Biochemist: The target is the quinol monooxygenase YgiN from Paraburkholderia: MKFTVLAAASFAAVALFSNAASAAQSETLAADPVYAVVHVDIEPPKVPDALPALRAFEAQAKQDPAVASIDILQQTGAENHFTLVEVLKSKAAYDAFVSRPYVRTLRETLQPILGGPFDERLHHVMP

The starting binder is a nanobody, numbered sequentially rather than by an antibody scheme: QVQLQESGGGSVQPGGSLTLSCAASGYTIRFYAVGWFRQAPGKENEGVAAISWFGGTTTYADSVKGRFTISRDNAKDTVYLRMNSLKPEDTAIYYCASIMVYGKNKKRIGYWGQGTQVTVSS

The two are predicted to dock like this:
């Protein structure tokens, strides 16, 4: 049964990539992120009007250097309820993010079709 | 659990000035309209001034127009009420509150501050 020396070279390459991944993960975790959890209650007949605005906001947030990640969640069984899970890289990044024109545009566009007010709560990771 | 805190109250003589501040913690007011309200002894709560979340629209009670100015600094998550030419009838506990606007002209008070005393006496 022939085993090639290529297995040893592949092992060394995997070790190098593992170290790079660990360094990148460590750098990301060293930030002091702000979690902005936003509940959005759209009037049920108006959900089709909200979707383009939410999609445009998500696309712009994913390109925003202040934003570490964003997820727009639609509630199972109550499709007029959305949760925005917005992770900002720092408090300063959060302050920059909330001043963005596209964030303002989302809030202005959604306000007249809300079934209840926005509920935004800021969080830090539990120590 | 206090999420809005007023400051800057105190005692002044008639004609004096004070600036009240309303600061949020654990909760941002940048996306809400904010109102200042007051309650004098033996009187009902009354609206004094309000500012839209953009800061572009302000409203005032007739009794304070031209003397009071509401403003906001969204970078500091703070709303201000500058009070000039104070009169004894301005004596009250002053409260800030977030005003949640939704739908077509629907409003709901979100959170109240704890209040700050303003006393105007000779």
């Amino acid at each position: 049964m022939k085993f090639t020396v290529l297995a040893a070279a592949s092992f060394a390459a995997v070790a190098l990539f593992s170290n790079a991944a660990s360094a990148a993960q460590s750098e990301t975790l060293a930030a002091d992120p702000v979690y902005a959890v936003v509940h959005v209650d759209i009037e049920p007949p108006k959900v089709p009007d909200a979707l383009p605005a939410l999609r445009a906001f998500e696309a712009q947030a994913k390109q925003d250097p202040a934003v570490a990640s964003i997820d727009i969640l639609q509630q199972t069984g109550a499709e007029n309820h959305f949760t925005l899970v917005e992770v900002l890289k720092s408090k300063a990044a959060y302050d920059a993010f909330v001043s963005r024109p596209y964030v303002r545009t989302l809030r202005e566009t959604l306000q007249p079709i809300l079934g209840g007010p926005f509920d935004e709560r800021l969080h830090h990771v539990m120590p | 659990q206090v999420q809005l805190q007023e400051s800057g109250g105190g005692s002044v003589q008639p004609g004096g000035s004070l600036t009240l501040s309303c600061a949020a913690s654990g909760y941002t007011i940048r996306f809400y309209a904010v109102g200042w309200f007051r309650q004098a002894p033996g009187k009902e709560n009354e609206g004094v001034a309000a500012i839209s979340w953009f800061g572009g629209t302000t409203t005032y009670a007739d009794s304070v127009k031209g003397r009071f100015t509401i403003s906001r600094d969204n970078a500091k998550d703070t709303v201000y009420l500058r009070m000039n030419s104070l009169k004894p009838e301005d004596t009250a506990i002053y409260y800030c509150a977030s005003i949640m606007v939704y739908g077509k002209n629907k409003k709901r008070i979100g959170y109240w501050g704890q209040g700050t005393q303003v006393t105007v006496s000779s």

Where do they meet?

Structural biologist: The binder's CDR1 and CDR2 loops lie against a helical target surface including Val98, Val103, Arg104, Arg107 and Glu108. CDR3 covers target Gln111 and the loop from Leu114 to Pro117. However plausible, all structures and binding effects here are computed, not measured.

Biochemist: The first trial makes Tyr32His, Gly103Asp and Arg108Tyr in the binder. Tyr32 grazes target Phe118 and Glu120, Gly103 shares a backbone hydrogen bond with target Gln111, and Arg108 rests on target Pro117. How does predicted binding compare with the start?

Structural biologist: It is predicted to be far weaker, with no reliable placement of the binder, so contacts cannot identify the cause.

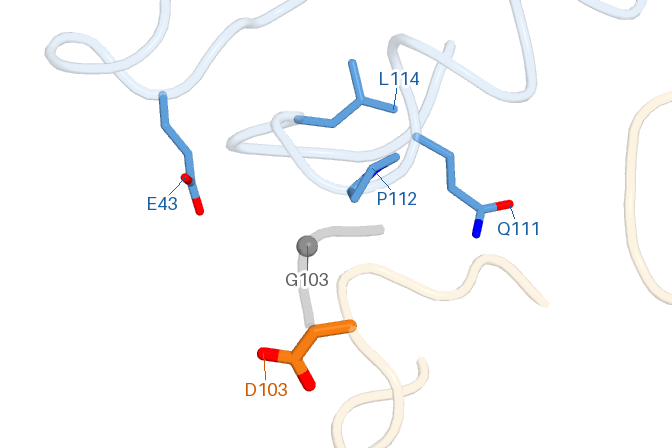
Gly103Asp overlaid on the earlier pose, with the old residue gray, the new orange, and target Glu43, Gln111, Pro112 and Leu114 blue. In every panel, a dashed line is a polar contact in that particular model; the text counts only contacts that most of the models share.

Biochemist: Next come Thr28Ala, Tyr102Gln and Tyr111Lys. Thr28 brushes target Tyr94 and Glu120, Tyr102 lies along the target's 114–117 loop, and Tyr111 has no lasting contact. Would weaker binding be expected?

Structural biologist: Yes, much weaker binding is predicted, and the pose is uncertain. Losing a broad ring against the target's glycine-rich loop is a plausible cause.

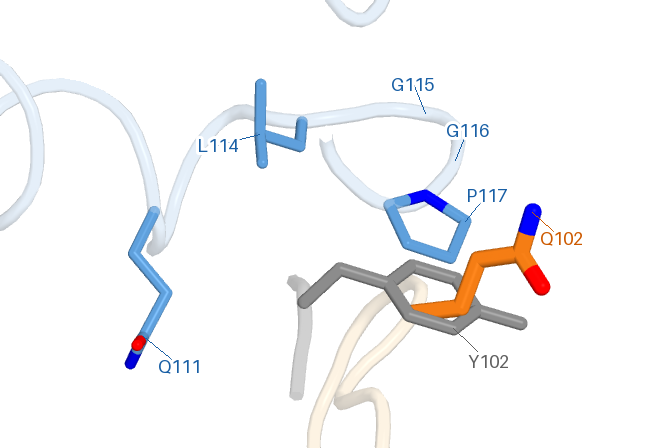
Tyr102Gln overlaid on the earlier pose, beside target Leu114 through Pro117.

Biochemist: Consider Gly26Thr with Phe54Ile. Gly26 has no steady partner, while Phe54 leans on target Arg104 and Glu108. Would they be expected to raise or lower binding?

Structural biologist: They are predicted to raise it greatly, making this the current lead. Thr26 skims target Lys91 and Leu122, and Ile54 keeps only target Glu108. Binder Tyr27 reaches target Leu122, while binder Arg30 and Trp53 gain hydrogen bonds to target Ser99 and Gln111, respectively. Arg30 loses its salt bridge to target Asp95, and binder Phe31 leaves target Glu120. The loops may settle better, through either mutation or both.

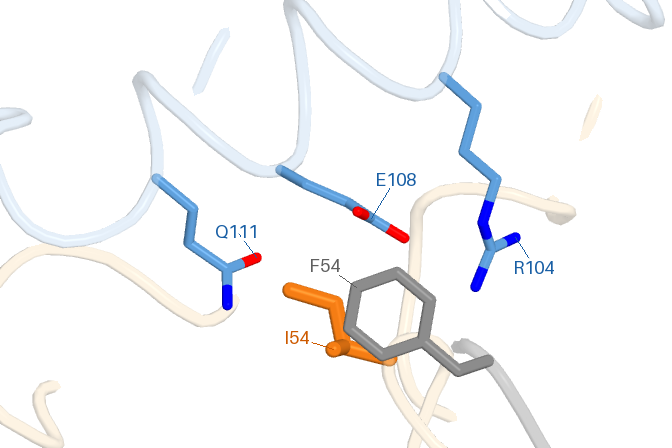
Phe54Ile near target Arg104, Glu108 and Gln111, with the old binder overlaid on the new pose.

Biochemist: Now Arg30Leu, Phe31Trp and Tyr32His. Arg30 contacts target Val98 and Ser99; Phe31 sits among target Val98, Val103, Arg104 and Arg107; Tyr32 grazes target Phe118. Is this predicted to be a stronger binder?

Structural biologist: Yes, stronger in prediction, and all three carry forward. Leu30 meets target Tyr94 and Val98, Trp31 keeps the old partners and hydrogen-bonds to target Glu120, and His32 has no steady contact. Binder Tyr27 gains target Tyr94 and Asp95. Leucine may suit this nonpolar patch, though its contribution is not isolated.

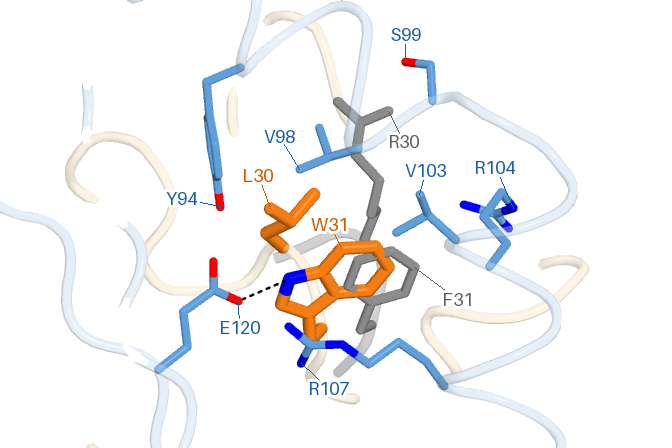
Phe31Trp and Arg30Leu among target Tyr94, Val98, Val103, Arg107 and Glu120.

Biochemist: Take Trp53Ala with Tyr102Gly. Trp53 lies against target Arg104 and Arg107 and hydrogen-bonds to Gln111, while Tyr102 covers the target loop. Is the variant predicted to hold on more tightly?

Structural biologist: Seemingly not; its predicted grip loosens. Ala53 loses contact, Gly102 only brushes target Pro112, and the binder shifts. Its Thr28 gains target Glu120 and Leu122, apparently too little to replace two large rings.

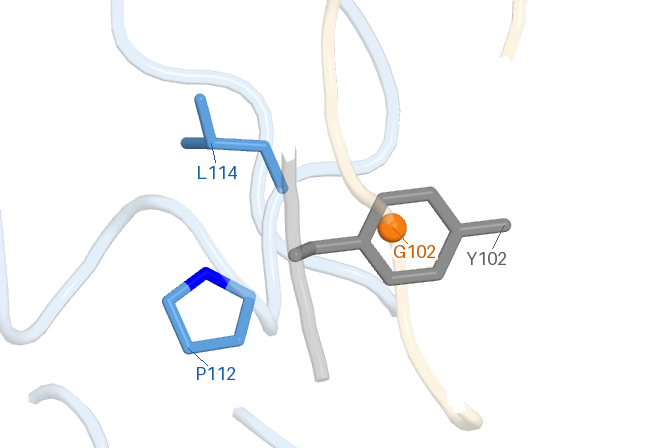
Tyr102Gly near target Pro112 and Leu114, with the old binder overlaid on the new pose.

Biochemist: Next are Gly55Ser, Gly103Ala and Arg108Tyr. Gly55 lacks a steady partner, Gly103 bonds to the backbone of target Gln111 and Leu114, and Arg108 touches target Pro117. True or false: recognition would be impaired?

Structural biologist: True, severely so in prediction, with no dependable pose. The close backbone approach may need glycine, but Arg108Tyr again confounds that reading.

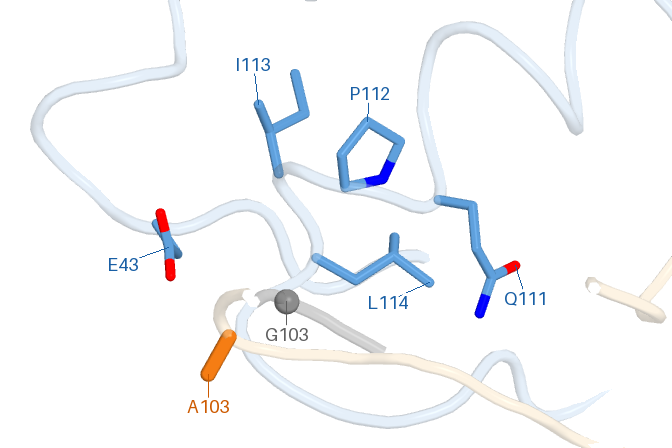
Gly103Ala beside target Glu43 and Gln111 through Leu114.

Biochemist: In Leu30Met with Ile54Tyr, the leucine touches target Tyr94 and Val98, the isoleucine target Glu108. How does this variant bind compared with the current lead?

Structural biologist: It is predicted to bind far more weakly. The pose moves, Met30 keeps only target Val98, Tyr54 finds no steady partner, and binder Tyr27 loses target Tyr94, Asp95 and Leu122. Compact, branched side chains may seat these loops better.

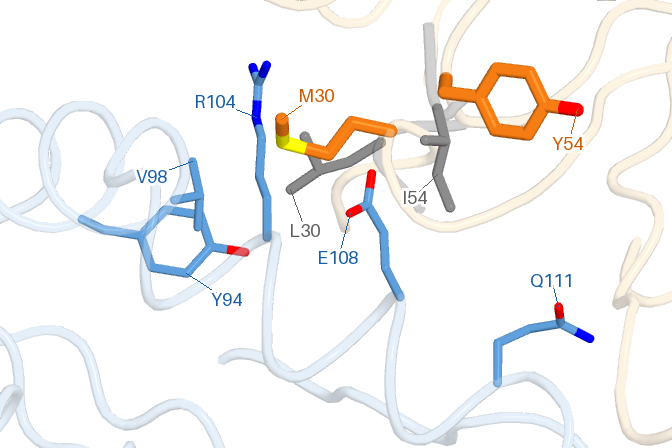
Leu30Met and Ile54Tyr with target Tyr94, Val98 and Glu108.

Biochemist: What about Trp31Phe with Arg108Glu? Trp31 occupies the target's valine and arginine patch and bonds to its Glu120; Arg108 rests on target Pro117. Would poorer binding be expected?

Structural biologist: Yes, far poorer binding is predicted. Phe31 retains target Val98, Val103 and Arg107, the new glutamate scarcely reaches target Pro117, and binder Trp53 loses its hydrogen bond. Either the smaller ring or the charge reversal could be responsible.

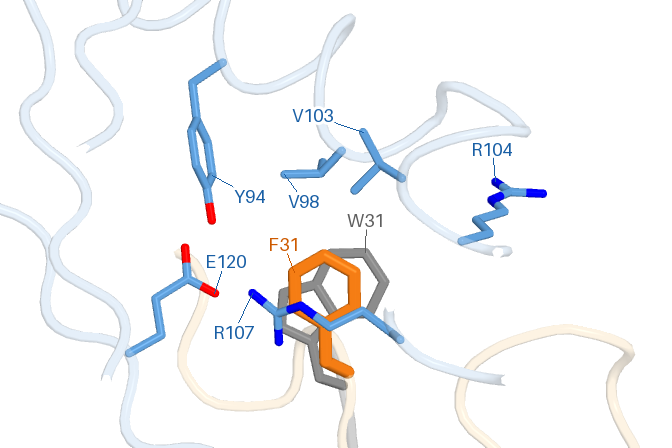
Trp31Phe among target Val98, Val103, Arg104, Arg107 and Glu120.

Biochemist: Tyr102Phe and Arg108Tyr alter the residues lying on the target loop and its Pro117. Should they raise or lower binding?

Structural biologist: Lower it sharply, the predictions say. Both keep their partners, but the binder shifts, its Val101 leaving target Gln111 as its His32 gains target Phe118. These contacts do not readily explain so large a drop.

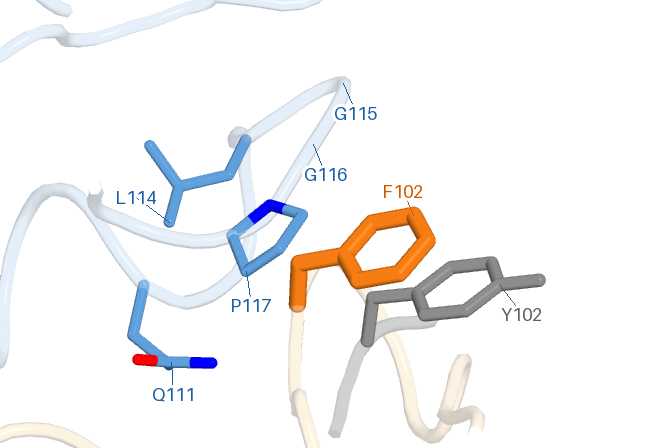
Tyr102Phe against target Leu114 through Pro117, with the old binder overlaid on the new pose.

Biochemist: Then Met100Ile with Tyr102Asn. Met100 touches target Pro117, at the end of the stretch Tyr102 covers. Is this expected to be a stronger binder?

Structural biologist: No, it is predicted to be weaker. In a shifted pose, Ile100 contacts target Gly116 and Pro117, while Asn102 merely grazes target Pro112. Asparagine is probably too small and polar to replace the ring.

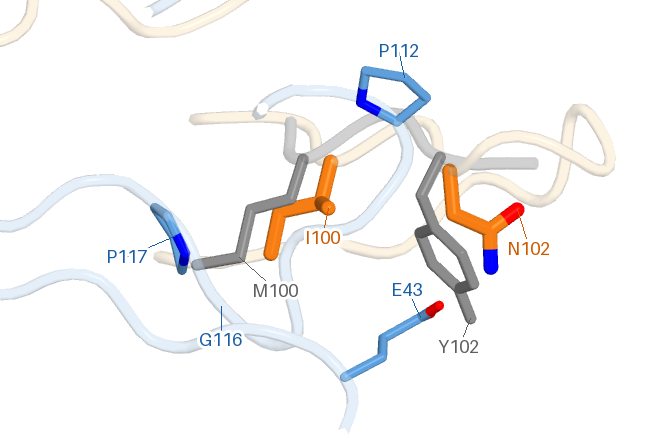
Tyr102Asn and Met100Ile near target Pro112, Gly116 and Pro117, with the old binder overlaid on the new pose.

Biochemist: Now Trp31Gln, Val101Asn and Tyr102Leu. The old residues touch the target's helical patch, Gln111 and loop, respectively. Is this variant predicted to hold on more tightly?

Structural biologist: Seemingly not; its modelled grip loosens greatly, and no trustworthy pose emerges. Stripping nonpolar surface from both ends of the interface may be the reason.

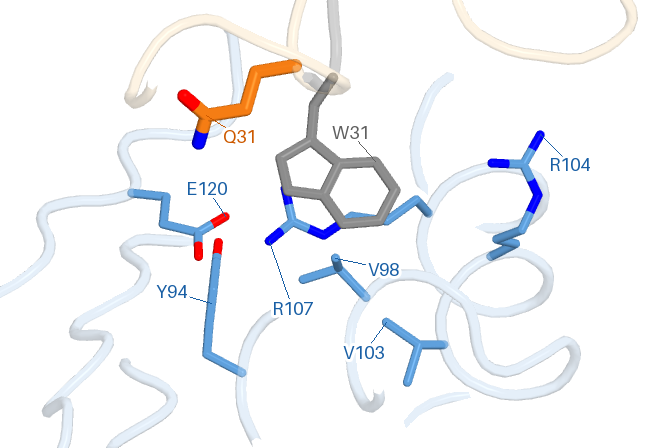
Trp31Gln overlaid on the earlier pose, among target Val98, Val103, Arg104 and Arg107.

Biochemist: Consider Trp31Phe with Thr57Ser. Trp31 contacts the target's helical patch and Glu120; Thr57 has no steady partner. True or false: recognition would be impaired?

Structural biologist: False; predicted recognition improves, and this becomes the current lead. Phe31 keeps target Val98, Val103, Arg104 and Arg107 without the Glu120 bond, and Ser57 stays clear. Binder Tyr27 trades target Tyr94 and Asp95 for Arg121 and a hydrogen bond to the Leu122 backbone, while binder Trp53 settles against target Gln111. This suggests Arg108Glu was the liability when paired with Trp31Phe, although Ser57 may help indirectly.

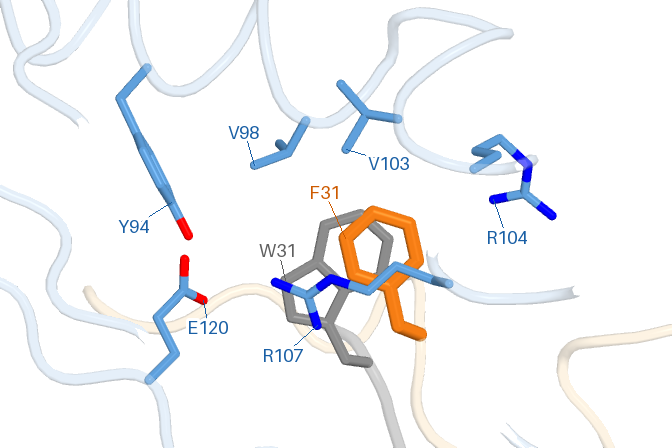
Trp31Phe beside target Tyr94, Val98, Val103, Arg104, Arg107 and Glu120.

Biochemist: Next, Tyr27Asn with Ile54Lys. Tyr27 lies on target Arg121 and Leu122, and Ile54 on target Glu108. How does binding compare with the current lead?

Structural biologist: It is computed to be far weaker, with no reliable placement. Lysine might pair with a glutamate in principle, but any benefit may be outweighed by lost packing.

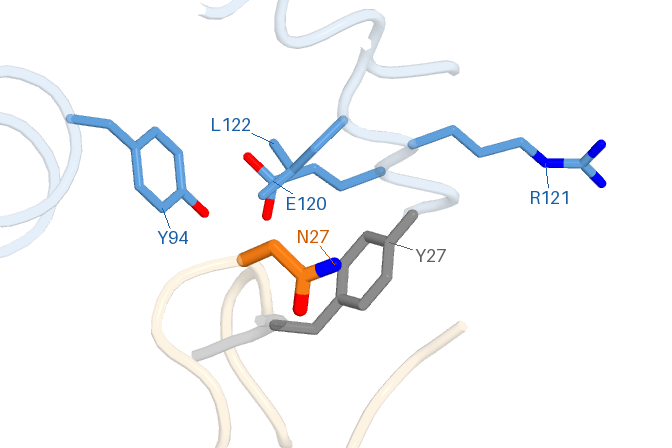
Tyr27Asn overlaid on the earlier pose, near target Arg121 and Leu122.

Biochemist: Take Leu30Tyr with Phe31Tyr. Leu30 touches target Val98, and Phe31 the wider helical patch. Would weaker binding be expected?

Structural biologist: Yes, much weaker binding is predicted. Tyr30 hydrogen-bonds to target Arg104, and Tyr31 to the target's Val98 backbone, but the binder moves and its Tyr27 loses the bond to target Leu122. Accommodating the added bulk and hydroxyls may cost more than the new bonds return.

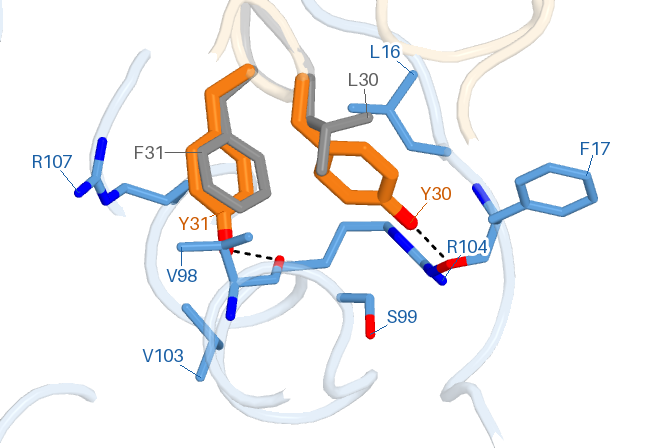
Phe31Tyr and Leu30Tyr near target Val98, Ser99 and Arg104, with the old binder overlaid on the new pose.

Biochemist: And Leu30Tyr with Tyr102His, where the old residues touch target Val98 and the target loop? Would that raise or lower binding?

Structural biologist: It is expected to lower it. Tyr30 keeps target Val98, but His102 leaves the loop to hydrogen-bond with target Glu43. The pose shifts, and binder Tyr27 loses target Arg121 and Leu122. A polar contact seems a poor substitute for broad packing here.

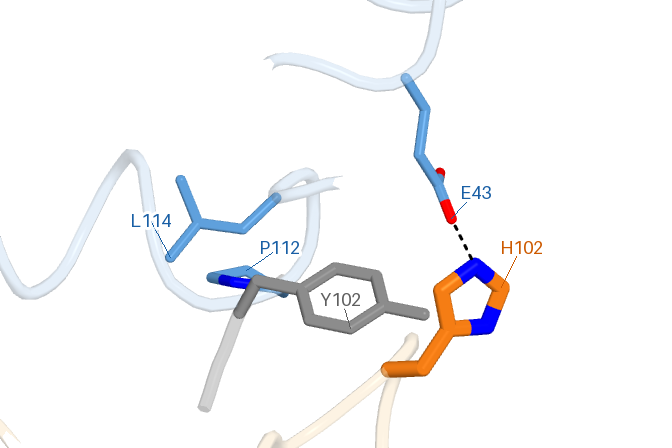
Tyr102His near target Glu43, Pro112 and Leu114, with the old binder overlaid on the new pose.

Biochemist: Now Tyr27His, Ile54His and Gly103Val. Tyr27 contacts target Arg121 and Leu122, Ile54 target Glu108, and Gly103 the target backbone at Gln111 and Leu114. Is this predicted to be a stronger binder?

Structural biologist: No, far weaker in prediction, and its position is unresolved. Valine could obstruct the backbone pairing, though either histidine may contribute.

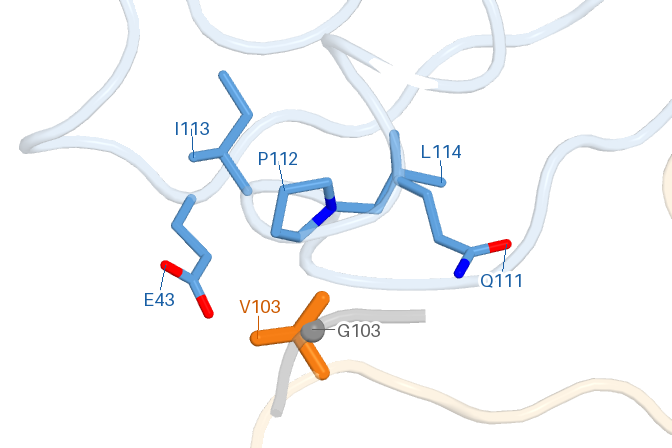
Gly103Val overlaid on the earlier pose, beside target Gln111 through Leu114.

Biochemist: Thr26Gly, Leu30Arg and Ile54Phe restore starting residues. Thr26 skims target Lys91 and Leu122, Leu30 touches target Val98, and Ile54 target Glu108. Is the variant expected to hold on more tightly?

Structural biologist: Seemingly not; its predicted grip loosens greatly. Gly26 brushes target Leu122, Arg30 keeps target Val98, and Phe54 adds target Arg104, yet binder Tyr27 loses target Arg121 and Leu122. The replaced residues may matter collectively by positioning their neighbours.

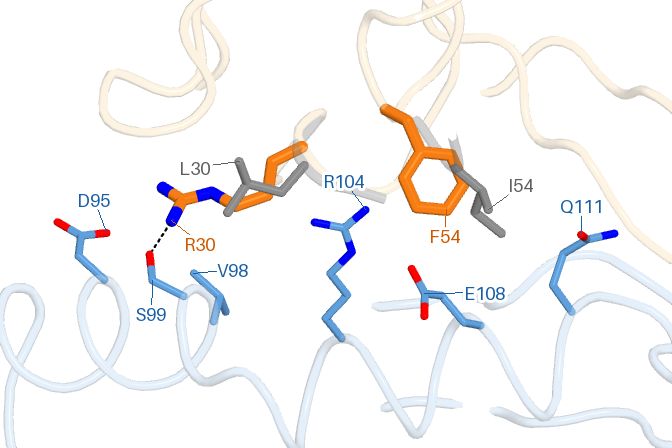
Leu30Arg and Ile54Phe with target Asp95, Val98, Arg104 and Glu108.

Biochemist: Consider Phe31Asp with Trp53Gly. Phe31 fills the helical patch, and Trp53 touches target Arg104, Arg107, Glu108 and Gln111. True or false: recognition would be impaired?

Structural biologist: True, predicted recognition suffers badly, with no credible pose. The target's arginines probably serve as surfaces for rings to lie on, which a negative charge seems unable to exploit.

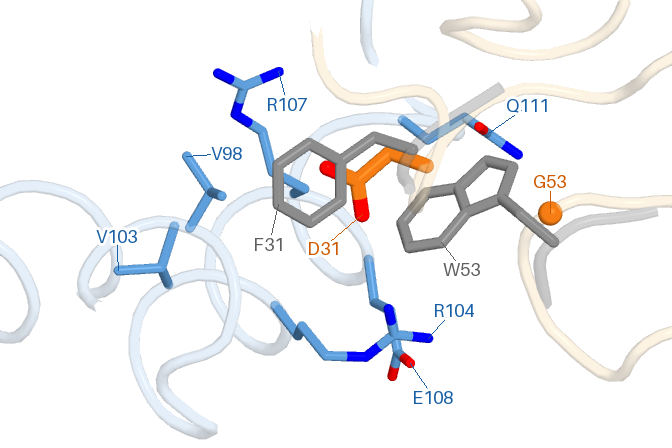
Phe31Asp and Trp53Gly overlaid on the earlier pose, near target Val98, Arg104, Arg107 and Gln111.

Biochemist: Which design comes out best overall?

Structural biologist: The one carrying Gly26Thr, Arg30Leu, Tyr32His, Phe54Ile and Thr57Ser, with position 31 back to phenylalanine. It is predicted to bind far better than the start, through a confidently modelled interface: QVQLQESGGGSVQPGGSLTLSCAASTYTILFHAVGWFRQAPGKENEGVAAISWIGGSTTYADSVKGRFTISRDNAKDTVYLRMNSLKPEDTAIYYCASIMVYGKNKKRIGYWGQGTQVTVSS

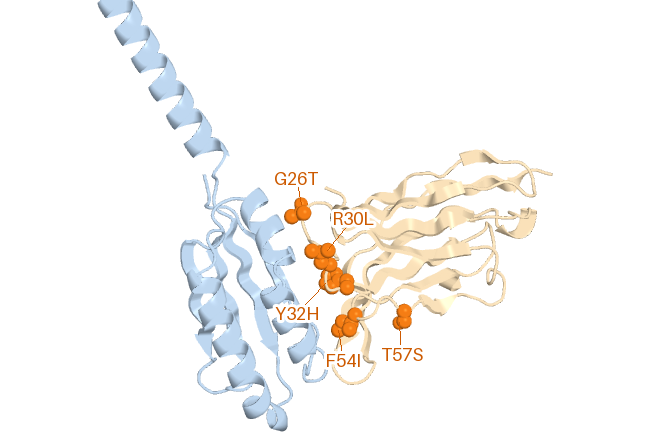
The final complex, with the target pale blue, the binder pale orange, and side chains differing from the start as orange spheres.

Biochemist: What does this target want from a binder?

Structural biologist: The predictions favor well-placed binder rings: Phe31 on target Val98, Val103, Arg104 and Arg107; Trp53 across those arginines and target Gln111; Tyr102 along the target loop; and Tyr27 on target Arg121 and Leu122. They favor keeping binder Gly103 for backbone pairing, Val101 against target Gln111, and Met100 and Arg108 on target Pro117. Branched aliphatic residues appear to suit binder positions 30 and 54.

They disfavor shrinking those rings to small or polar residues, adding a side chain at binder position 103, replacing binder Arg108, or putting tyrosine at binder positions 30 or 54. Because every trial combines mutations, these preferences are inferences, but several variants gain hydrogen bonds and still fare worse when the established packing is disturbed.